# Design review: a nanobody against a Bacillus transcription regulation protein

Target, a transcription regulation protein from Bacillus: MKKVLSDREKEVAVLIARGLKDVEIARELFISRRRVGELVASIKRKLEIHSRVQIGIAAYFLGLITFEFNFNHGNHEGVAMINS

Starting nanobody (VHH): QVQLQESGGGLVQPGGSLRLSCAASGFTISSYRMNWVRQAPEKGLEWVSAITFISGYTYYKDSVKGRFTVSRDNAKNTLYLQMNSLKPEDAAQYYCAKRDYTPSGNTEYRGQGTQVTVSS

In silico complex, binder last:
Amino acid sequence: MKKVLSDREKEVAVLIARGLKDVEIARELFISRRRVGELVASIKRKLEIHSRVQIGIAAYFLGLITFEFNFNHGNHEGVAMINS
Amino acid sequence: QVQLQESGGGLVQPGGSLRLSCAASGFTISSYRMNWVRQAPEKGLEWVSAITFISGYTYYKDSVKGRFTVSRDNAKNTLYLQMNSLKPEDAAQYYCAKRDYTPSGNTEYRGQGTQVTVSS
């Protein structure tokens, strides 16, 4: 049974997809590292997944990330990141 | 390319108000945690306020809580800082800031800043 991610869980998923560690996520969202761990566990339960890589994949499939993979002029817009 | 351009600074009397704007280009501001930071002439860079990108939660340095309000207009790709009840200690160069999580490492982007001067 699929569950809906909260806005905080969506933010954590996006930051994981961008490669942030738990301590960096905690700093970005103004929450404790323990709270980040709780959110990660909740995401894994709701999506029935087991790994951090899968959280990043889920962020993409849910349309939560936009990533420009453009090195022509140092521009960082446009193209969504497919997967880590 | 990522560009940030601050505006709206000026000279005000204590108790006055100013609204700072930060026009962003090269990225979508609603996709990143956005910050306001400031620097007084003989002091280091000081964090002032932030807004999170999906939840939209706002955070403030204790000394500005209740007086400053951060917001954004996603259609204009612009971040705002409404500053009320300004005090002499709020005088500084104000910058908006964005972090970039690229393969080469984490980078903080800031614009040229806008000056806020509070004088009696």
């Amino acid at each position: 049974m699929k569950k809906v991610l909260s806005d905080r869980e969506k933010e954590v998923a996006v930051l994981i997809a961008r490669g942030l560690k738990d301590v960096e996520i905690a700093r970005e969202l103004f929450i404790s590292r323990r709270r980040v761990g709780e959110l990660v566990a909740s995401i894994k339960r709701k999506l029935e997944i087991h790994s951090r890589v899968q959280i990043g994949i889920a962020a993409y499939f849910l349309g939560l990330i936009t990533f420009e993979f453009n090195f022509n002029h140092g521009n960082h817009e446009g193209v969504a990141m497919i997967n880590s | 390319q990522v560009q940030l351009q601050e505006s709206g600074g000026g000279l005000v009397q204590p108790g006055g108000s100013l609204r700072l704007s930060c026009a962003a280009s090269g990225f979508t501001i609603s996709s990143y945690r956005m910050n306001w930071v400031r620097q007084a002439p003989e002091k280091g860079l000081e964090w002032v306020s932030a807004i999170t990108f999906i939840s939209g939660y706002t955070y403030y340095k204790d000394s500005v809580k209740g007086r400053f309000t951060v917001s954004r207009d996603n259609a204009k790709n612009t971040l705002y800082l409404q500053m009320n009840s300004l005090k002499p200690e709020d005088a500084a160069q104000y910058y908006c800031a964005k972090r970039d999580y690229t393969p080469s490492g984490n980078t903080e982007y800031r614009g040229q800043g806008t000056q806020v001067t509070v004088s009696s």

The site is mostly helical. One target stretch presents Asp7, Arg8, Lys10, Glu11, Val14, Leu15 and Arg18, and another presents Glu24, Arg27, Glu28 and Leu29, with Leu20 and Phe30 in adjoining loops. The binder's CDR1 reaches target Arg18 and Glu28, its CDR2 surrounds Glu11 and extends to Phe30, and its CDR3 lies near Leu20 and Glu28.

All structures and outcomes here are computed, and none comes from an assay. Numbering is sequential along each chain and follows no antibody scheme. Each trial mutates the baseline, meaning the best binder design so far, and is compared with it.

## The CDR2 flank at target Arg8 and Phe30

Trial 1 combines Y32D in CDR1 with Y59W in CDR2 and is predicted to be severely damaging. In the baseline, binder Tyr32 rests against target Arg18, while binder Tyr59 hydrogen-bonds to target Arg8 and lies against Phe30. The variant cannot be placed reliably, so its contacts give no way to divide the blame.

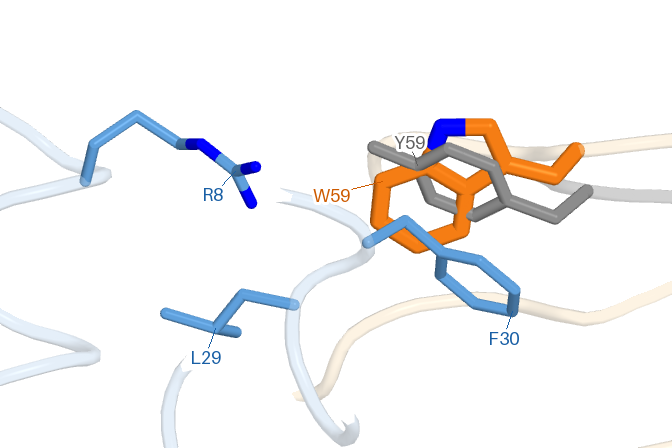
Y59W is shown near target Arg8, Leu29 and Phe30, with the old side chain gray, the new one orange and target residues blue. In every panel, a dashed line is a polar contact in that particular model; some don't hold up in repeat predictions, and the text doesn't count them.

Trial 2 makes Y59W alone, and the design is less likely to bind, by the model. Tryptophan keeps the contact with target Phe30 and adds Leu29, but loses the hydrogen bond to Arg8. Extra nonpolar surface apparently does not replace the tyrosine hydroxyl.

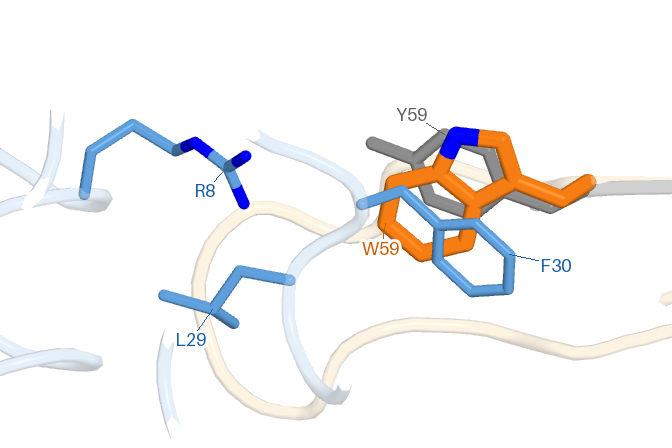
Y59W is shown with target Arg8, Leu29 and Phe30.

Trial 3, Y59L, is predicted to be damaging. Leucine also meets target Phe30 without bonding to Arg8. The pose shifts, bringing binder Thr52 against target Leu29 and Phe30 and taking binder Tyr57 off Arg8. Both replacements suggest that tyrosine suits position 59 because it serves a polar and an aromatic partner at once.

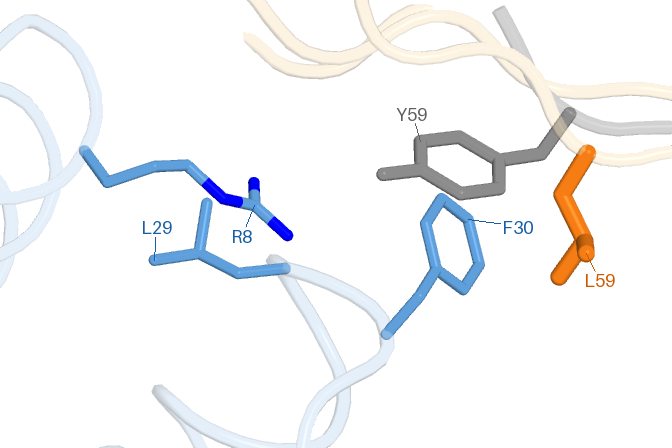
Y59L is shown beside target Arg8, Leu29 and Phe30.

Trial 4 introduces Y57T in CDR2, which the model rates less likely to bind. Binder Tyr57 lies against target Arg8, whereas threonine makes no lasting contact. The shorter side chain probably cannot reach the arginine.

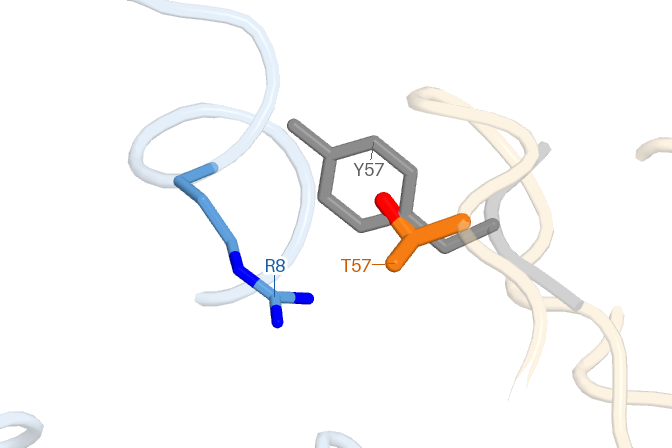
Y57T is shown next to target Arg8.

## CDR1 and CDR3 around target Arg18 and Glu28

Trial 5 brings together R33Y in CDR1, Y57L in CDR2 and N106S in CDR3, and the predicted damage is large. In the baseline, binder Arg33 forms a salt bridge with target Glu28, hydrogen-bonds to its backbone and lies against both it and Phe30. Binder Tyr57 covers target Arg8, and binder Asn106 has no stable partner. No dependable complex emerges for the variant, so the cause stays unresolved.

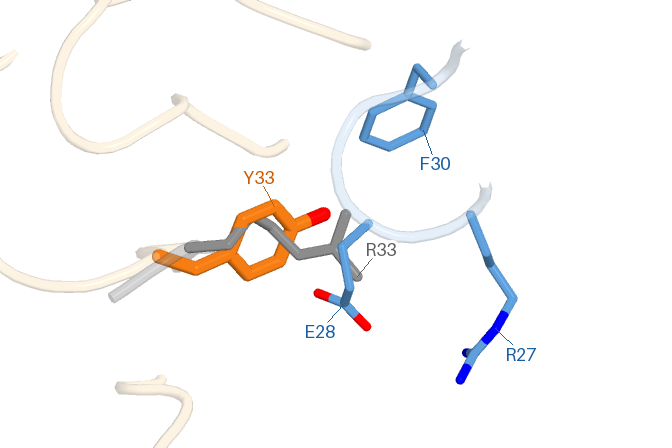
R33Y is shown with target Arg27, Glu28 and Phe30.

Trial 6 pairs R33Q with Y101N in CDR3, making binding less likely, by the model. Binder Gln33 retains only the hydrogen bond to the target Glu28 backbone. Binder Asn101, like the tyrosine, touches target Leu20 and hydrogen-bonds to Glu28, but trades packing against Glu28 for contact with Leu15 and a hydrogen bond to Arg18. Binder Pro103 also reaches target Gly19. The new contacts do not amount to a better design, and neither mutation's effect is isolated.

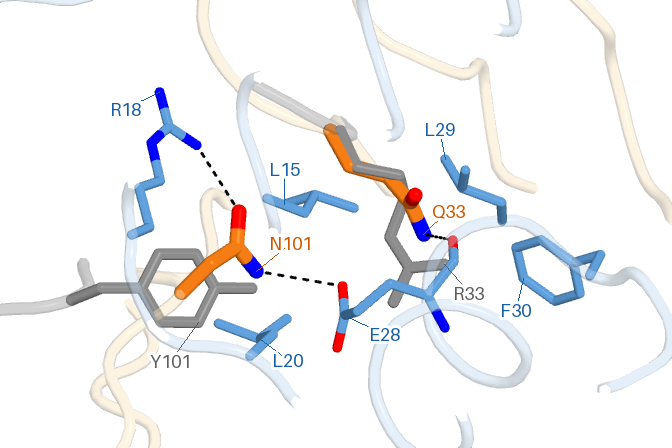
Y101N and R33Q are shown among target Leu15, Arg18, Leu20, Glu28 and Phe30, with the old binder laid onto the new pose.

Trial 7 carries S31D, G56H and T102N, one in each CDR, and is predicted to be damaging. Binder residue 31 keeps its backbone hydrogen bond to target Arg18, residue 56 still only grazes target Glu11, and residue 102 remains without a steady partner. These contacts do not explain the decline.

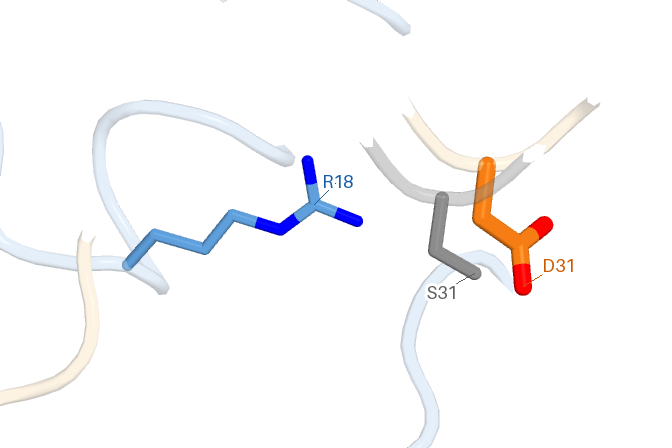
S31D is shown beside target Arg18.

Trial 8 changes CDR3 with R99G and N106Y, a pair predicted to be advantageous. Binder Arg99 forms a salt bridge with target Glu28 but also sits near the positive Arg27, and glycine removes both interactions. Binder Tyr106 brushes target Glu28, where asparagine has no lasting contact, and binder Thr52 gains contact with target Leu29. Relief of repulsion may help in this setting, though the pair cannot show that arginine itself is unfavorable. This variant becomes the baseline.

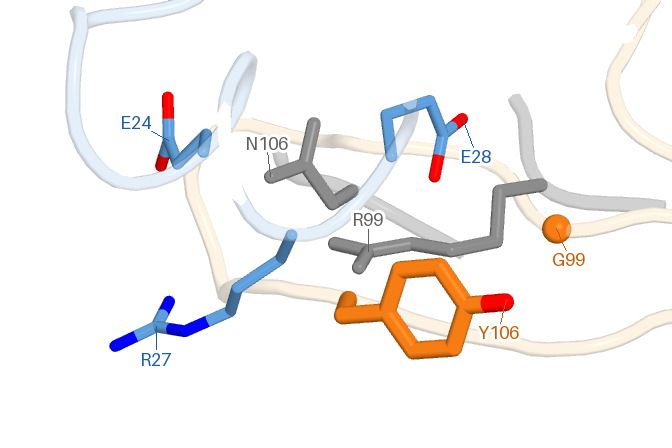
R99G and N106Y are shown with target Glu24, Arg27 and Glu28.

## The two glutamates, target Glu11 and Glu28

Trial 9 places S55K in CDR2 and leaves the design less likely to bind, by the model. Binder Ser55 hydrogen-bonds to target Glu11 through both backbone and side chain. Lysine loses both bonds and rests against target Asp7, while binder Ile54 loses its Asp7 contact and its backbone bond to Glu11. A positive charge might seem suited to these acidic residues, but hydrogen-bond geometry appears to matter more.

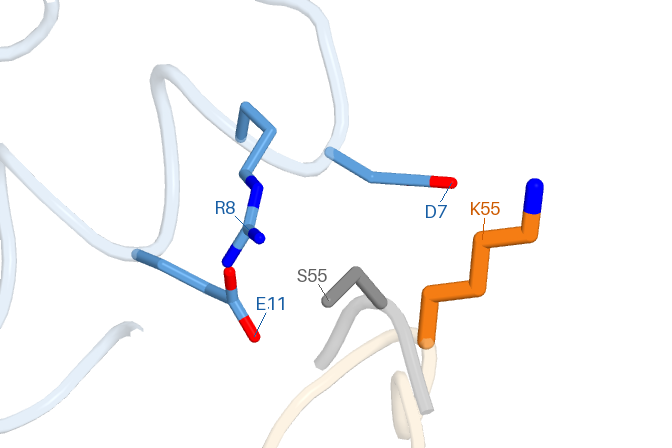
S55K is shown near target Asp7, Arg8 and Glu11.

Trial 10 makes R33T, and the model rates the design more likely to bind. In this baseline, binder Arg33 contacts target Glu28 and Phe30 and forms the salt bridge, but lacks its earlier bond to the Glu28 backbone. Threonine makes that bond and stays against Glu28, giving up the salt bridge and Phe30. A compact polar side chain seems to fit better here than a long charged one. R33T joins the baseline.

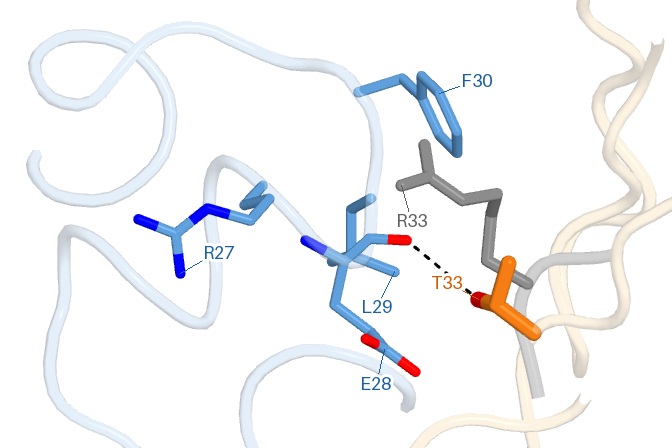
R33T is shown with target Arg27, Glu28, Leu29 and Phe30.

Trial 11, A50K with S55G in CDR2, is predicted to be damaging. Binder Lys50 keeps alanine's contact with target Phe30 and bonds to the Glu28 backbone, while binder Thr33 loses its own bond there. Binder Gly55 retains only the backbone bond to target Glu11. Either the displaced threonine bond or the missing serine hydroxyl could be responsible.

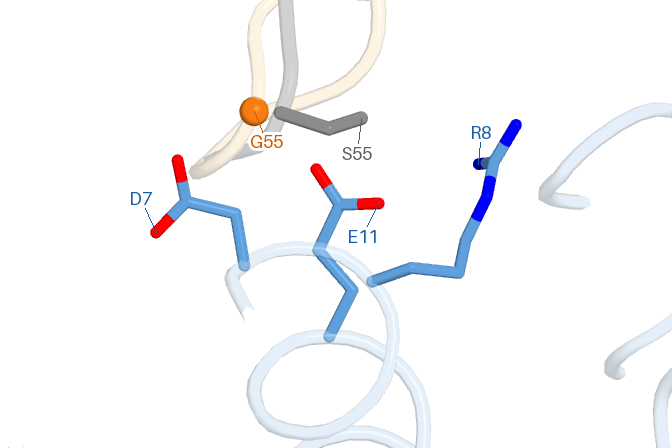
S55G is shown beside target Asp7, Arg8 and Glu11.

Trial 12 combines S31R, F53Y and Y57V, and binding becomes far less likely, by the model. In the baseline, binder Phe53 in CDR2 nestles against target Glu11, Val14 and Leu15, with a backbone bond to Glu11. Binder Ser31 and Tyr57 engage target Arg18 and Arg8, respectively. The variant has no trustworthy pose. A hydroxyl may be unwelcome on the nonpolar patch, and valine may fall short of Arg8 as threonine does, but neither idea is tested separately.

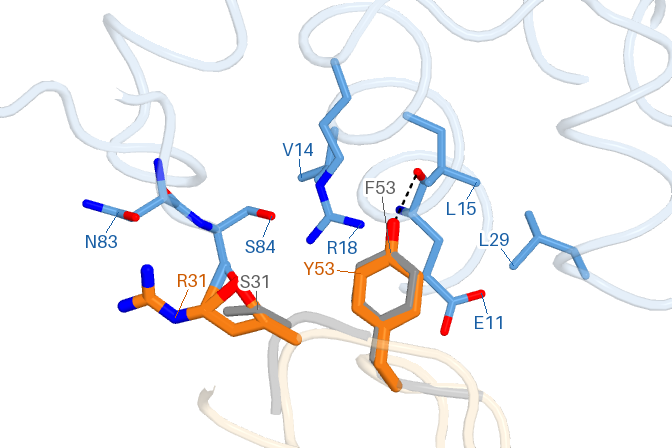
F53Y and S31R are shown with target residues including Glu11, Val14, Leu15 and Arg18.

## The CDR2 tip over target Glu11

Trial 13, T52Y, is predicted to be highly damaging. Binder Thr52 sits against target Leu29, and with tyrosine there the complex cannot be modelled with confidence. The ring is plausibly too large for the space.

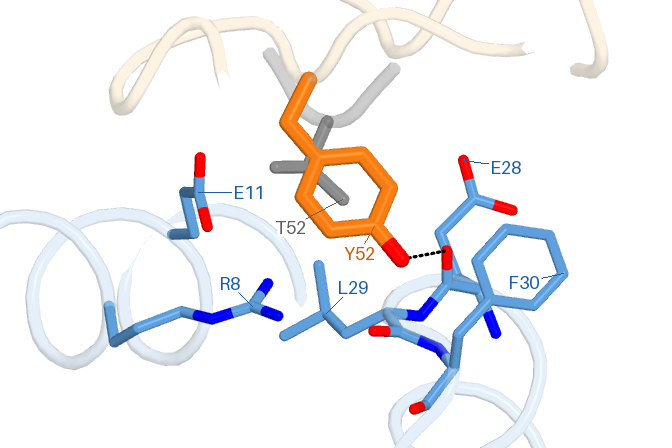
T52Y is shown among target Arg8, Glu11, Glu28, Leu29 and Phe30.

Trial 14 makes Y32H, S55V and Y101F, giving a design the model finds much less likely to bind. Binder His32 preserves the contact with target Arg18, and binder Phe101 preserves those with target Leu20 and Glu24. Binder Val55 touches target Asp7, Arg8 and Glu11 and keeps the backbone bond to Glu11, but loses the side-chain bond. That loss fits the other position 55 variants, although the accompanying mutations may add to the cost.

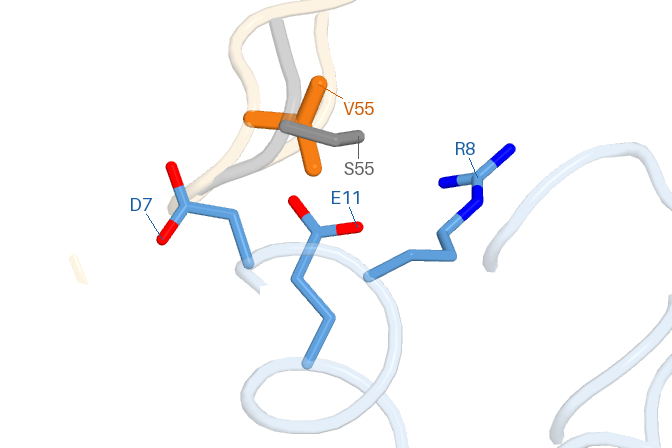
S55V is shown with target Asp7, Arg8 and Glu11.

Trial 15 introduces T52P, with heavy damage predicted. Threonine's packing against target Leu29 gives way to glancing contacts with Arg8, Glu11 and Leu29, and a new hydrogen bond from binder Ser55 to target Arg8 does not compensate. Proline lacks a hydroxyl and constrains the backbone, so small size alone seems insufficient here.

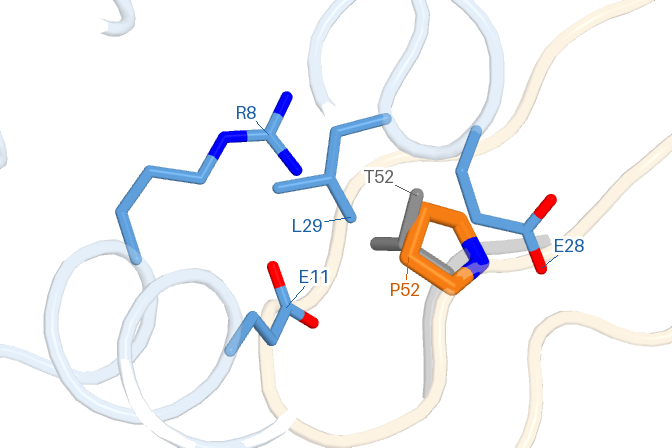
T52P is shown near target Arg8, Glu11, Glu28 and Leu29.

Trial 16, S55R, is less likely to bind, by the model. Like lysine, arginine exchanges both hydrogen bonds to target Glu11 for contact with Asp7. The repeat supports the view that a long cationic side chain cannot stand in for this serine.

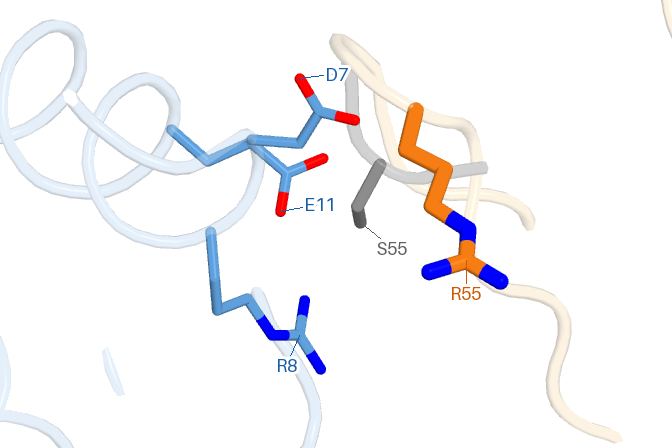
S55R is shown beside target Asp7, Arg8 and Glu11.

Trial 17 makes I54N and is predicted to be strongly damaging. Binder Ile54 spans target Asp7, Lys10 and Glu11 and bonds to Glu11 through its backbone. Asparagine touches only Glu11, with a side-chain hydrogen bond instead. Binder Phe53 also loses its backbone bond to Glu11, and binder Thr52 leaves target Leu29. Isoleucine probably seats the loop by covering the nonpolar stems of these charged residues.

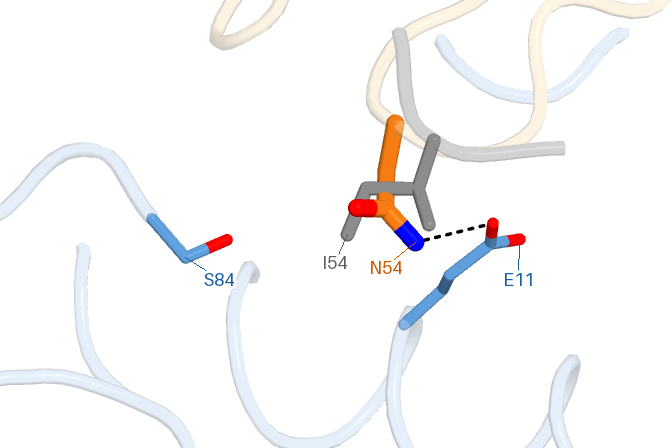
I54N is shown with target Glu11 and Ser84, with the old binder laid onto the new pose.

## The surface around target Arg18 and Arg27

Trial 18 combines S31I, G99R and Y106A and is predicted to be advantageous. Binder Ile31 keeps serine's backbone bond to target Arg18 and adds packing against Val14, Arg18, Ile65 and Ile82. Where glycine has no steady contact, binder Arg99 restores the salt bridge to target Glu28, bonds through its backbone to Arg18 and lies against Arg27 despite their like charges. Binder Ala106 skims target Arg27, replacing a tyrosine with no stable partner in this baseline. Binder Asp100 gains a salt bridge to target Arg18, while binder Thr33 loses its packing against Glu28. The wider hydrophobic contact and fuller engagement of Arg18 plausibly explain the gain, but no single mutation can be credited. All three are carried forward.

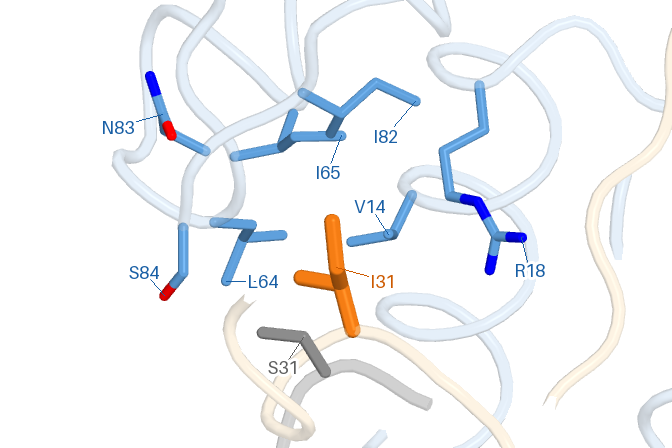
S31I is shown with target residues including Val14, Arg18, Ile65 and Ile82.

## The whole interface

The best design overall comes from trial 18: QVQLQESGGGLVQPGGSLRLSCAASGFTISIYTMNWVRQAPEKGLEWVSAITFISGYTYYKDSVKGRFTVSRDNAKNTLYLQMNSLKPEDAAQYYCAKRDYTPSGATEYRGQGTQVTVSS

It differs from the start by S31I, R33T and N106A, with position 99 back at arginine. By the model, it is far more likely to bind than the starting design, and its interface is predicted with confidence.

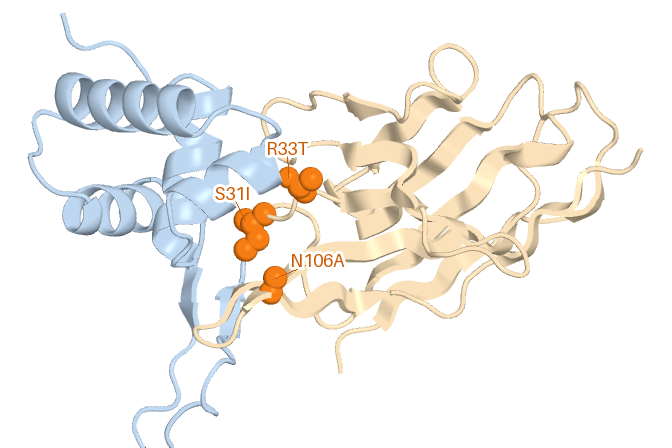
The final complex is shown with the target pale blue, the binder pale orange and the side chains that differ from the start as orange spheres.

The predictions favor a CDR2 that surrounds target Glu11 with hydrogen bonds, using the small hydroxyl side chains of binder Thr52 and Ser55 and the backbone of residues 53 to 55. Hydrophobic binder Phe53 and Ile54 cover the adjacent helix. On the flank, binder Tyr57 and Tyr59 hold target Arg8, while Tyr59, Ala50 and framework Trp47 meet target Phe30.

In CDR1, they favor a compact threonine at 33, bonded to the target Glu28 backbone. Hydrophobic Ile31 and charged Arg99 are supported as a set with Ala106. In that setting, binder Tyr32 and Asp100 engage target Arg18, and binder Tyr101 spans target Leu20, Glu24 and Glu28.

The predictions argue against a bulky ring or proline at binder position 52, a polar replacement such as asparagine at 54, long positive side chains at 55, a short side chain at 57, and replacements at 59 that surrender the bond to target Arg8. Close fit and preserved hydrogen bonds appear to be better guides on this surface than opposite charge alone.